Q: What is the target, and what kind of surface does the binder use?

A: The target is a GrpB family protein from Paenibacillus polymyxa, and the sequence used may be only one domain of it. The binder is a 66-residue minibinder that lines up one of its strands beside a target strand and lays a helix against a largely greasy target helix. Every structure and every effect on binding discussed here is a computed estimate, plausible but never measured.

Q: These are the sequences to start from.
Target: MNERIHEEQNQKHWPVWATEPVKIVNPDPAWSEQALKIIHQLRELLLPFKVTEIEHIGSTAIPNLSTKPIIDIMAKLESWDRQLLFRNRLREQPGLIQQYDVLKRRLAMENQHDREAYTDAKTDFVQNVLNSGHPKD
Starting binder: SPDDLVYYVVVLVDPEGPQPAVRVLRIKDPEIKEEIFRKVRKLLEEFVEELKREIEEEARRRRGGQ

The predicted pose of the binder on its target:
Amino acid sequence: MNERIHEEQNQKHWPVWATEPVKIVNPDPAWSEQALKIIHQLRELLLPFKVTEIEHIGSTAIPNLSTKPIIDIMAKLESWDRQLLFRNRLREQPGLIQQYDVLKRRLAMENQHDREAYTDAKTDFVQNVLNSGHPKD
Amino acid sequence: SPDDLVYYVVVLVDPEGPQPAVRVLRIKDPEIKEEIFRKVRKLLEEFVEELKREIEEEARRRRGGQ
Repeated sequence: MNERIHEEQNQKHWPVWATEPVKIVNPDPAWSEQALKIIHQLRELLLPFKVTEIEHIGSTAIPNLSTKPIIDIMAKLESWDRQLLFRNRLREQPGLIQQYDVLKRRLAMENQHDREAYTDAKTDFVQNVLNSGHPKD
Repeated sequence: SPDDLVYYVVVLVDPEGPQPAVRVLRIKDPEIKEEIFRKVRKLLEEFVEELKREIEEEARRRRGGQ
């Protein structure tokens, strides 16, 4: 199982079906609808990894363009180094741990019905921690 | 400076093709990279199967349905 995943991720190129010559087809408005459904599910899945943007890209994202019918989606995630920096700053400043704990408890209570608002408010705290407390280099 | 702090997950989905392709880029930690890859791959495989069912249902309705 894990070896197959590593092999796929280590390939320099996309799978053959993604790069082989394929019939160019007329634009289909369903592509945008399908992309939006995928993006919706991906956003929820990628929240623990600090996703910031998810976009339908490539030729199927361009209206009225005949193309290979491949839906391309790209998601931006925060760097792993920023996650470790966040952890390290909390470890160095016990007051931030308390603030984060209080914030998470409050937001979970206030936003039980609005998961997006809960996530947005947590993201703001994380960004503030990452951007504060260090002089500009 | 903005791009120095971000990683990317890129997916390709062909609704009529084989398995979706997933690439996790710029993440160096192999455990995190593998976790993201596995989760995204599973989600996309389920999405493609649901999409195929919807296409078959629409085709059945056009033929008169049941």
Which residues meet at the interface?

A: On the target, the strand from Ile71 to Glu78 and the helix around Gln34 to Leu46 do most of the work, with Phe49, Ile70, Ser79 and Trp80 nearby. The binder's first strand, residues 6 to 13, pairs backbone to backbone with the target strand: Tyr7 with Leu77, Val9 with Ala75, Val11 with Ile73 and Val13 with Ile71, while Leu5, just before the strand, pairs with Ser79. The binder's first helix places Lys39, Val40, Leu43 and Phe47 over the target helix, and Ile32, Glu35 and Ile36 over Phe49.

Q: The first round combines Val13 to Ile, at the end of the binder's first strand, with Glu34 to Pro and Leu43 to Ile in its first helix. Is this a favourable change for binding the target?

A: No, it is predicted to be unfavourable, and the working design stays as it was. Val13 touches the target's Ile38 and pairs with Ile71, Leu43 rests on Gln41 and Leu45, and Glu34 has only a marginal contact with Gln9. The variant has no reliable predicted placement, so its new contacts can't be read. Proline tends to disrupt a helix, which may contribute, but the three mutations aren't separated.

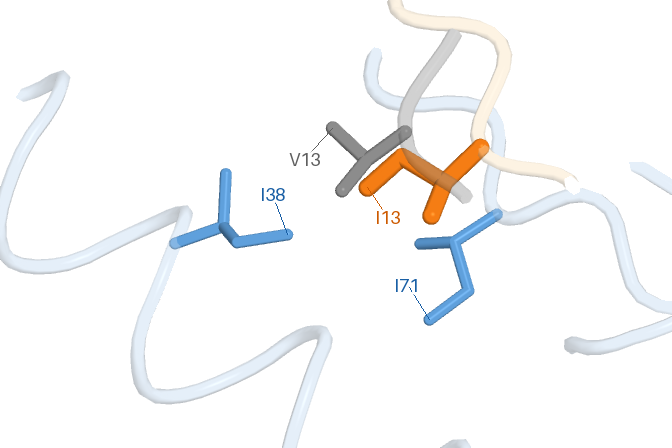
Close-up of Val13 to Ile beside the target's Ile38 and Ile71, with the old side chain gray, the new one orange and the target blue. Here and below, any dashes link polar atoms that lie close in one sampled model; the description keeps to bonds found in a majority of the models.

Q: Next come Leu12 to Ala, in the first strand, and Lys39 to Arg, in the helix. Does this variant bind more tightly than the working design?

A: No; predicted binding is far weaker, and the working design is kept. Leu12 covers the target's Trp14, Ile70 and Asp72, and Lys39 lies against Leu45. The variant's pose is too uncertain to compare. Arginine keeps the positive charge at 39, while alanine is much smaller than leucine, so lost cover at position 12 is a possible cause.

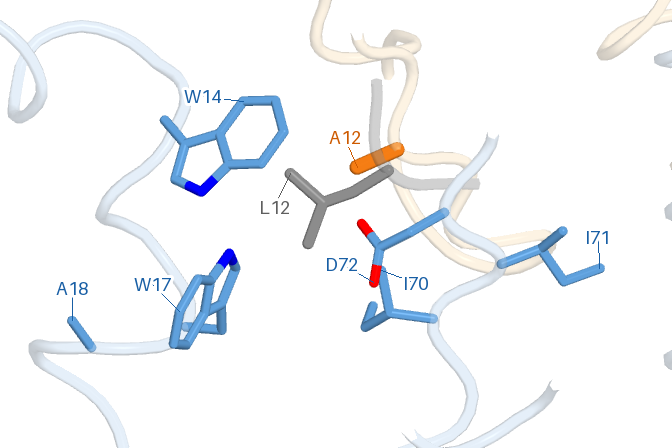
Close-up of Leu12 to Ala, with the target's Trp14, Ile70 and Asp72 among the residues drawn.

Q: This round has Val22 to Leu, in the binder's second strand, and Lys39 to Gly, in the helix. What is the expected affinity change?

A: A large decrease, so neither mutation is carried forward. Val22 only grazes the target's Glu8 and Trp14, while Lys39 contacts Leu45. The model can't place the variant dependably. Glycine has no side chain to offer Leu45 and tends to loosen helices, which may be part of the problem, though Val22 to Leu can't be excluded.

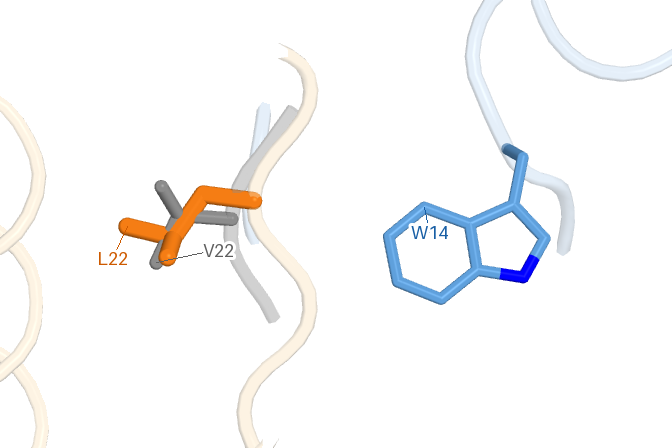
Close-up of Val22 to Leu near the target's Trp14, with the variant laid onto the earlier design's pose.

Q: Asp14 to Met, in the loop after the first strand, is paired with Val40 to Ile in the helix. Is that favourable?

A: No, the prediction is strongly unfavourable, and the working design remains unchanged. Asp14 lies against the target's Trp17 and Ile70, and Val40 against Leu42 and Leu45. With greasy neighbours at both positions, two greasy replacements look reasonable on paper. No trustworthy pose comes back, and the known contacts don't explain the drop.

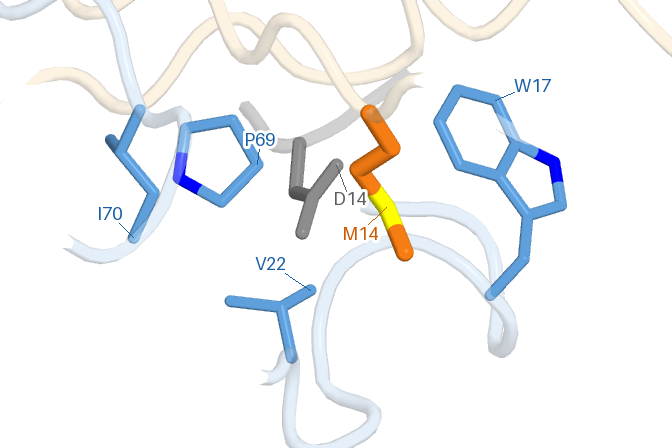
Close-up of Asp14 to Met, with the target's Trp17 and Ile70 among the residues drawn.

Q: Now three at once: Val11 to Ala in the first strand, with Val40 to Thr and Leu43 to Met in the helix. Does the variant bind more tightly than the working design?

A: No, it is predicted to bind far more weakly, and all three are dropped. Val11 pairs with the target's Ile73 and also covers it with its side chain; Val40 and Leu43 both reach Leu45. The new arrangement is unresolved. Threonine is more polar than valine, so it may suit the target's leucines less well, but the round doesn't isolate it.

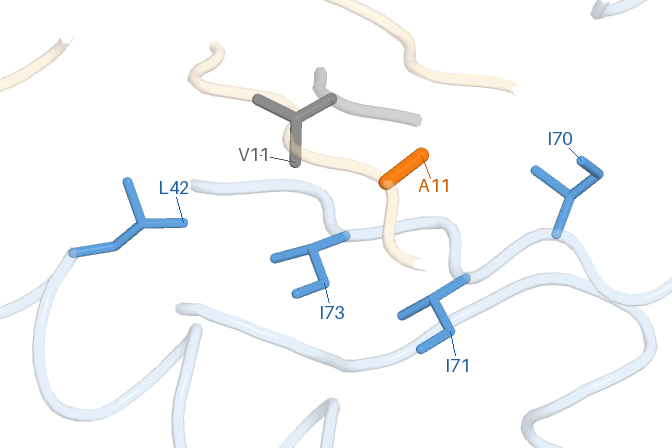
Close-up of Val11 to Ala, with the target's Ile73 and Leu42 among the residues drawn and the variant laid onto the earlier design's pose.

Q: Val11 to Ala returns, this time with its neighbour Leu12 to Ile. What affinity change is expected?

A: A large decrease, and the working design still stands. Before the change, Val11 meets the target's Ile73, while Leu12 touches Trp14, Ile70 and Asp72. The variant can't be placed with confidence. Isoleucine is as greasy as leucine, so the contacts offer no clear reason, and the blame can't be divided between the two positions.

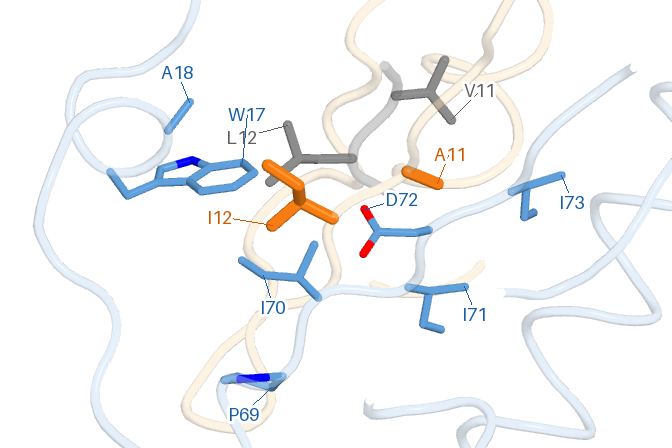
Close-up of Leu12 to Ile and Val11 to Ala, with the target's Ile70, Asp72 and Ile73 among the residues drawn.

Q: This round takes Tyr7 to Glu, early in the first strand, and Glu34 to Ala, in the helix. Is it a favourable change?

A: Yes, it is predicted to be favourable, and both mutations enter the working design. Tyr7 pairs with the target's Leu77 and touches Leu77, Ser79 and Trp80. Glu7 keeps the backbone pairing, gives up the contacts with Trp80 and Leu77's side chain, and gains a hydrogen bond to Ser79. A polar side chain may suit that serine better. Ala34 has no lasting target contact, and its share of the gain is unknown.

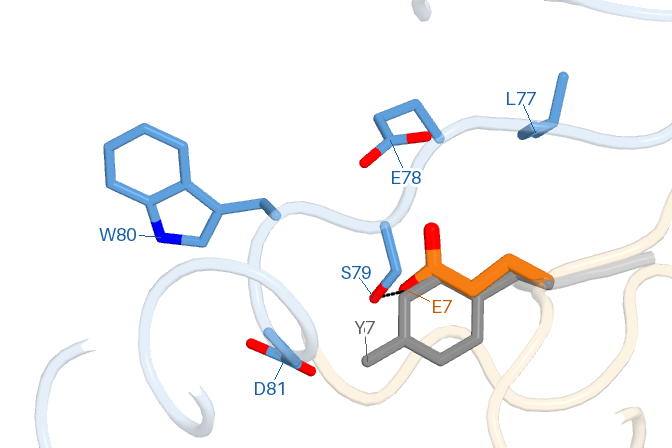
Close-up of Tyr7 to Glu near the target's Leu77, Ser79 and Trp80, with the old binder laid onto the new pose.

Q: From there, Glu7 becomes Asp and Leu12 becomes Arg, both in the first strand. Does this variant bind more tightly than the working design?

A: Yes, tighter binding is predicted, and Asp7 and Arg12 are carried forward. Asp7 keeps its pairing with the target's Leu77 and its contact with Ser79, but loses the side-chain hydrogen bond. Leu12 touched Ile70 and Asp72; Arg12 touches both, reaches Trp14 and Trp17 as well, and forms a salt bridge with Asp72. That attraction between opposite charges is a likely contributor, though the two mutations came together.

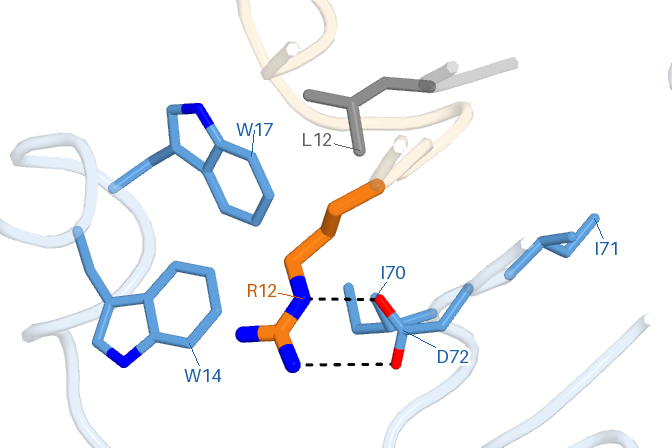
Close-up of Leu12 to Arg, with the target's Trp14, Trp17, Ile70 and Asp72 among the residues drawn.

Q: Val13 to Ile is tried again, now with Phe37 to Trp in the helix. What is the expected affinity change?

A: A decrease, so the working design doesn't change. Ile13 keeps its pairing with the target's Ile71 and gains contact with Ile38, and Leu43 and Leu44 now reach Ile38 too. Against that, Trp37 loses Phe37's contact with Gln9, and Arg12 loses Trp14. These mixed shifts don't clearly account for the result.

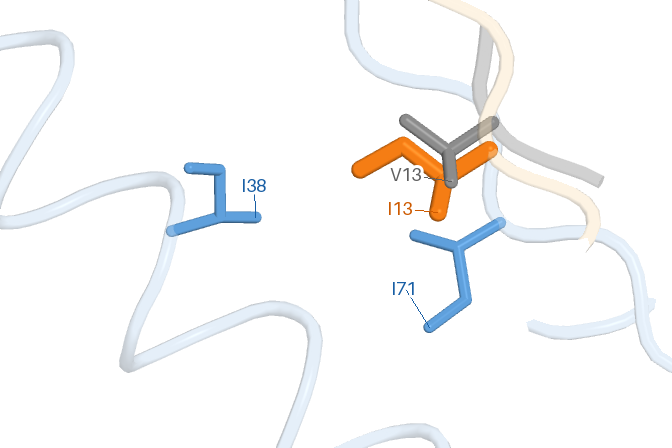
Close-up of Val13 to Ile beside the target's Ile38 and Ile71.

Q: The next pair is Leu5 to Ile, just before the first strand, and Lys39 to Phe, in the helix. Is it favourable?

A: No, it is predicted to be highly unfavourable, and both are left out. Leu5 pairs with the target's Ser79 and touches Arg82 and Val126, while Lys39 sits against Leu45. The variant's position is unreliable. An aromatic ring might have been expected to suit Leu45, so the old contacts don't explain the loss.

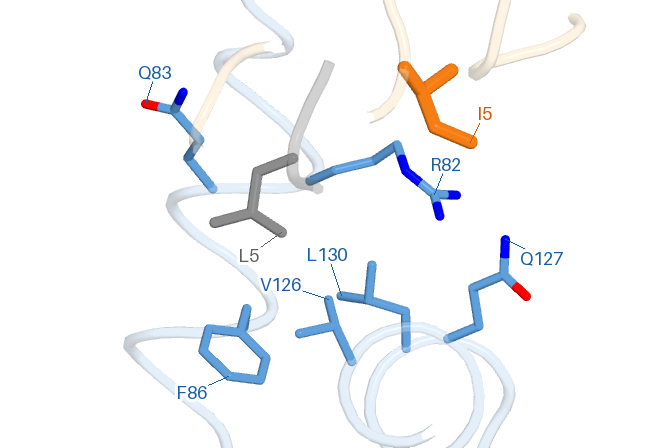
Close-up of Leu5 to Ile, with the target's Arg82 and Val126 among the residues drawn and the variant laid onto the earlier design's pose.

Q: Leu5 to Ile comes back with Ile27 to Tyr, in a loop, and Leu43 to Ser, in the helix. Does the variant bind more tightly than the working design?

A: No; much weaker binding is predicted, and the working design holds. Ile5 keeps a backbone hydrogen bond to the target's Ser79 but loses Arg82 and Val126. Position 27 has little or no contact either way. Ser43 keeps Leu45 and loses Gln41, and the whole pose moves, costing Asp7 its contact with Ser79 and Ile32 its contact with Phe49. Serine is small and polar, perhaps a poor partner for Leu45, but the three mutations remain tangled.

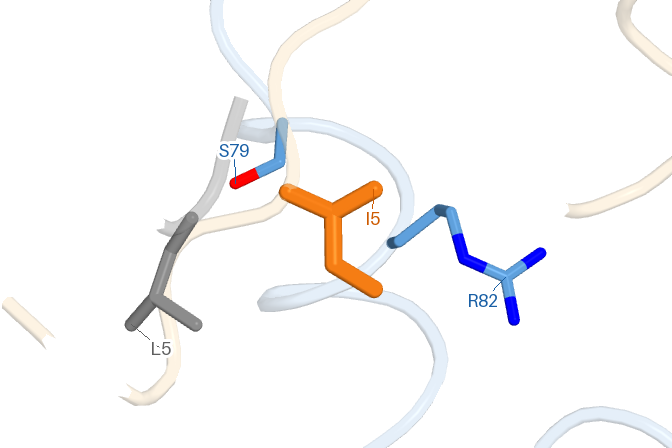
Close-up of Leu5 to Ile near the target's Ser79 and Arg82, with the old binder laid onto the new pose.

Q: Two helix mutations follow: Phe37 to Ala and Leu43 to Asn. What change in affinity is expected?

A: A large decrease, and neither is kept. Ala37 loses Phe37's contact with the target's Gln9, and Asn43 holds on to Leu45 but not Gln41. The pose shifts: Leu5 loses its pairing with Ser79 and Ile32 leaves Phe49, while Phe47 gains Gln41. Asparagine's polarity may suit Leu45 poorly, though the loss at 37 could matter as well.

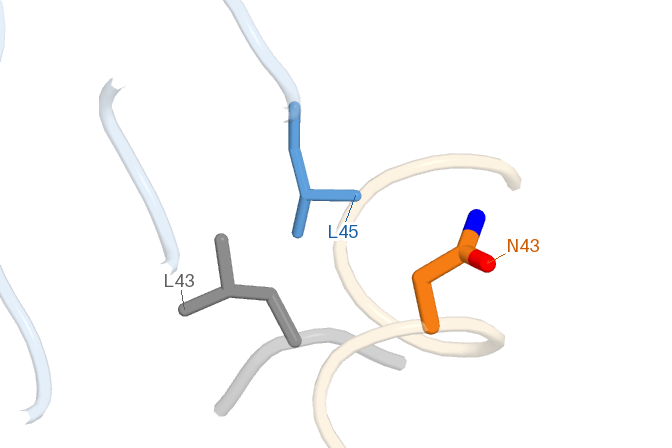
Close-up of Leu43 to Asn beside the target's Leu45, with the old binder laid onto the new pose.

Q: This round joins Tyr8 to Val in the first strand, Arg26 to Gln in a loop and Glu35 to Phe in the helix. Is that a favourable change?

A: No, the prediction is very unfavourable, and the working design is retained. Val8 still touches the target's Met74 but no longer Lys76, probably because it is much smaller than tyrosine. Position 26 has no steady contact before or after. Phe35 keeps Phe49 and adds Pro48, yet the pose shifts and Lys39 loses Leu45. No single mutation can be held responsible.

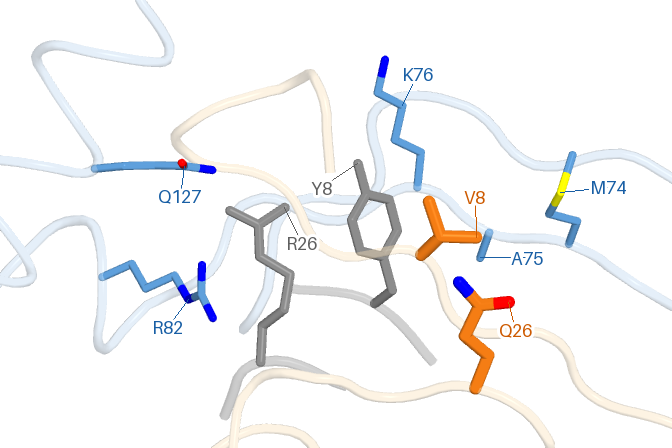
Close-up of Tyr8 to Val and Arg26 to Gln, with the target's Met74, Lys76 and Arg82 among the residues drawn.

Q: Leu5 to Asn is now combined with Val11 to Ala and Leu43 to Met. Does this variant bind more tightly than the working design?

A: Yes, it is predicted to bind more tightly, and all three mutations join the working design. Asn5 keeps its pairing with the target's Ser79 but drops Arg82 and Val126. Ala11 keeps its pairing with Ile73 but not the side-chain contact. Met43 keeps Gln41 and exchanges Leu45 for Leu42. The pose moves, and Arg12 loses Trp14. With contacts lost overall, the list doesn't explain the gain, and no one mutation earns the credit.

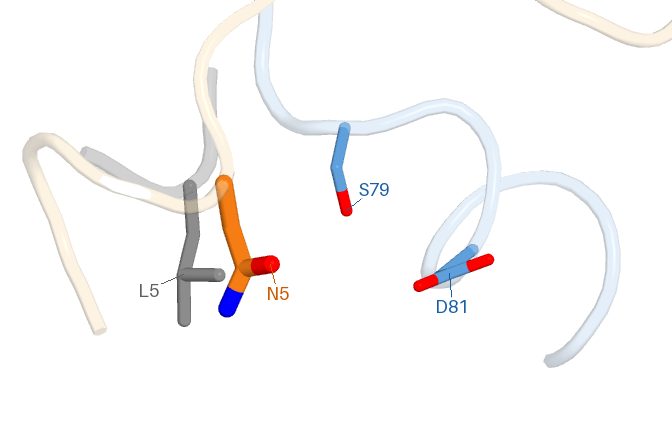
Close-up of Leu5 to Asn near the target's Ser79 and Asp81, with the old binder laid onto the new pose.

Q: The next variant has Asp7 to Glu in the first strand, Gln19 to Arg in a loop and Val40 to Thr in the helix. What is the expected affinity change?

A: A decrease, so the working design stays put. Glu7 keeps everything Asp7 had: pairing with the target's Leu77, contact with Ser79 and a side-chain hydrogen bond to the backbone of Trp80. Position 19 has no steady contact. Thr40 trades Val40's firm contact with Leu42 for slight touches on Leu42, Leu45 and Leu46, perhaps because it is more polar. Asn5 also loses its pairing with Ser79, and Tyr8 loses Lys76.

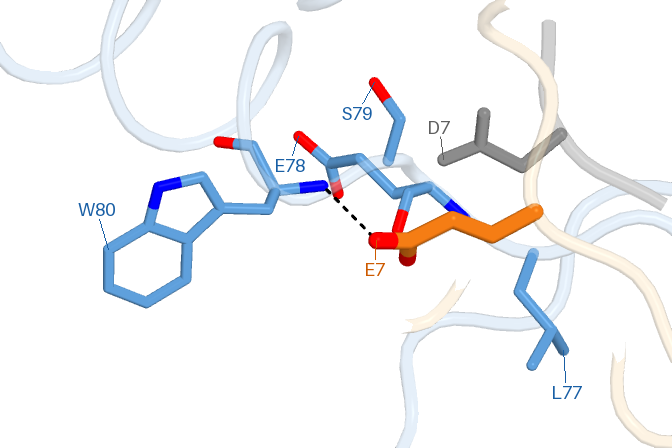
Close-up of Asp7 to Glu near the target's Leu77, Ser79 and Trp80.

Q: Val6 to Thr, at the start of the first strand, goes with Gln19 to Arg. Is this favourable for binding?

A: Neutral: it is predicted to be neither favourable nor harmful, and the working design is left as it is. Thr6 keeps Val6's contact with the target's Lys76, and position 19 stays clear of the target. Asn5 gains a contact with Arg82, with no visible benefit. Valine and threonine are similar in size, which may be why the swap is tolerated.

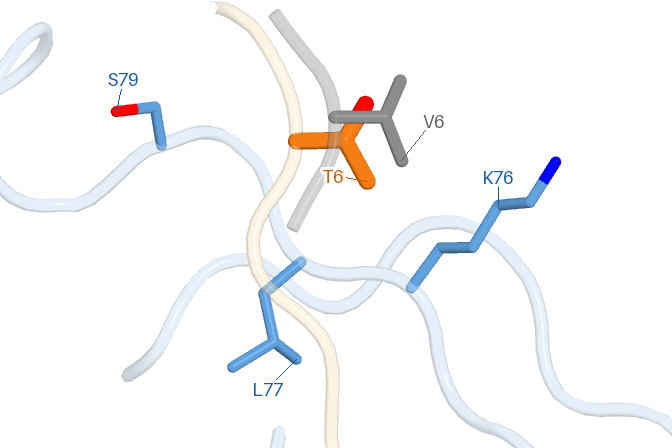
Close-up of Val6 to Thr near the target's Lys76, Leu77 and Ser79.

Q: Here Ala11 goes back to Val, and Arg12 becomes Ser. Does this variant bind more tightly than the working design?

A: No; binding is predicted to be weaker, and Ala11 and Arg12 remain. Val11 keeps its pairing with the target's Ile73 and recovers the side-chain contact. Ser12 loses Ile70 and replaces the salt bridge to Asp72 with a hydrogen bond. Losing the charge attraction is a plausible reason, although the change at 11 isn't ruled out.

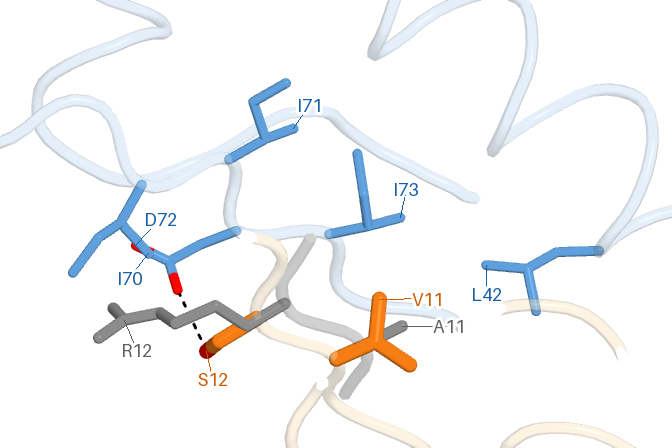
Close-up of Ala11 to Val and Arg12 to Ser, with the target's Ile70, Asp72 and Ile73 among the residues drawn and the old binder laid onto the new pose.

Q: Pro15 to Ala, in the loop after the first strand, is joined by Phe37 to Tyr and Val40 to Thr in the helix. What affinity change is expected?

A: A decrease, and none of the three is adopted. Position 15 keeps the same faint contacts with the target's Gln34 and Pro69, and position 37 has no steady contact before or after. Thr40 again swaps a firm hold on Leu42 for weak touches on Leu42, Leu45 and Leu46, while Val9 gains Leu46. The poorer match between threonine and leucine is the likeliest reason the contacts offer.

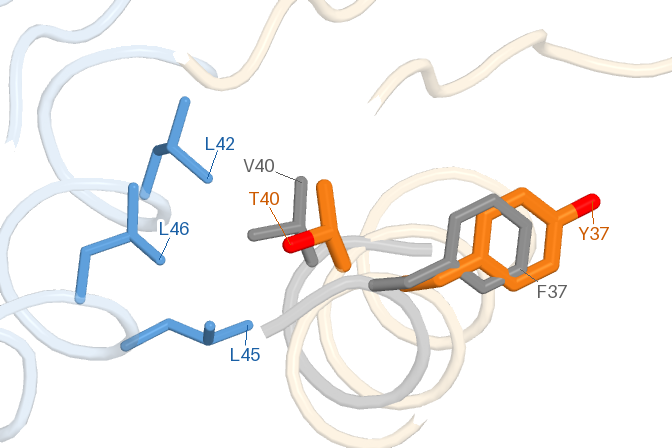
Close-up of Val40 to Thr and Phe37 to Tyr near the target's Leu42, Leu45 and Leu46.

Q: This round changes Val9 to Asn in the middle of the first strand, Glu16 to Arg in a loop and Leu44 to Ile in the helix. Is it favourable?

A: No, it is predicted to be strongly unfavourable, and the working design is unchanged. Val9 pairs with the target's Ala75 and covers Leu77; Glu16 and Leu44 make only slight contacts, with Lys23 and Ile38. The variant has no dependable pose. Polar asparagine may be a poor replacement beside Leu77, but the other two mutations could also contribute.

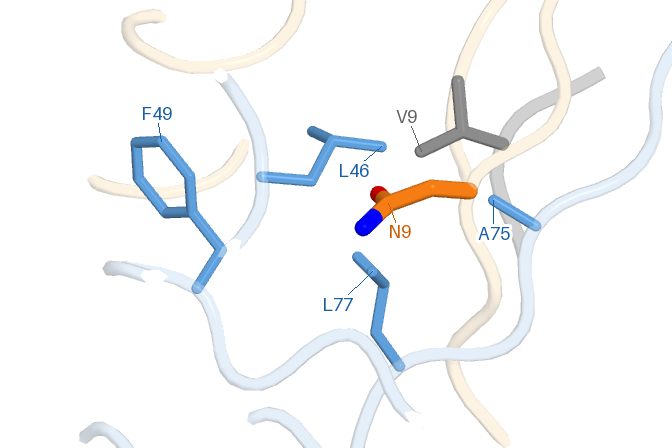
Close-up of Val9 to Asn, with the target's Ala75 and Leu77 among the residues drawn and the variant laid onto the earlier design's pose.

Q: Which design is the overall best, and how does it differ from the start?

A: It is the working design set by the round that brought in Asn5, Ala11 and Met43. Along with those it carries Asp7, Arg12 and Ala34, and it is predicted to bind far better than the starting design.
Final binder: SPDDNVDYVVARVDPEGPQPAVRVLRIKDPEIKAEIFRKVRKMLEEFVEELKREIEEEARRRRGGQ

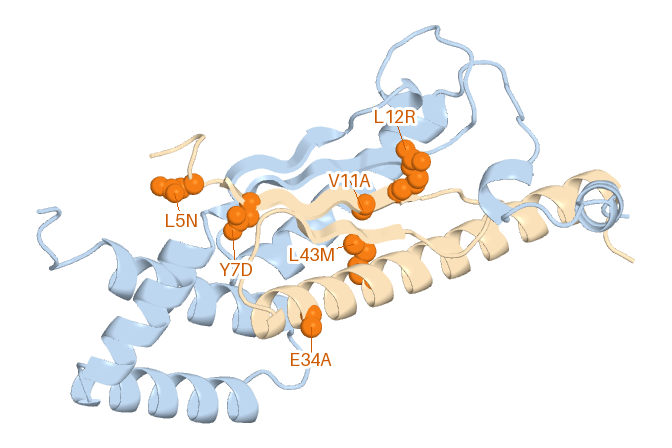
The whole final complex, with the target pale blue, the binder pale orange and the side chains that differ from the start shown as orange spheres.

Q: What does this target want from a binder?

A: The predictions favor a first strand that keeps its backbone pairing with the target from Ser79 to Ile71, through binder positions 5, 7, 9, 11 and 13. Pairing alone isn't enough, since some weaker variants keep it. An acid suits position 7, where Asp and Glu both appear in improved designs. Position 12 favors a long, positively charged side chain that can meet Asp72 and lie along Ile70; Ala, Ile and Ser all appear in weaker variants. Valine is the safer choice at 9 and 13, and tyrosine at 8, while position 6 accepts Val or Thr.

On the helix, position 40 wants valine against the target's leucines: threonine appears in three weaker variants and isoleucine in one. Position 43 seems to want a greasy, flexible side chain. Met is in the best design, whereas Ser and Asn fare badly, though Met also appears in one failed combination. Lys39 is best left alone, as Arg, Gly and Phe all come with large predicted losses. Phe47, never varied, contacts Gln34, Lys37 and Ile38 and is worth keeping.

Positions 5 and 11 call for more caution. Asn5 and Ala11 belong to the best design, but Ala11 also appears in two much weaker ones, so its value may depend on its surroundings. Avoid proline within the helix, small or uncharged residues at 12 and polar ones at 40 or 43. Because every round mixed mutations, these are leanings to test one at a time, not settled rules.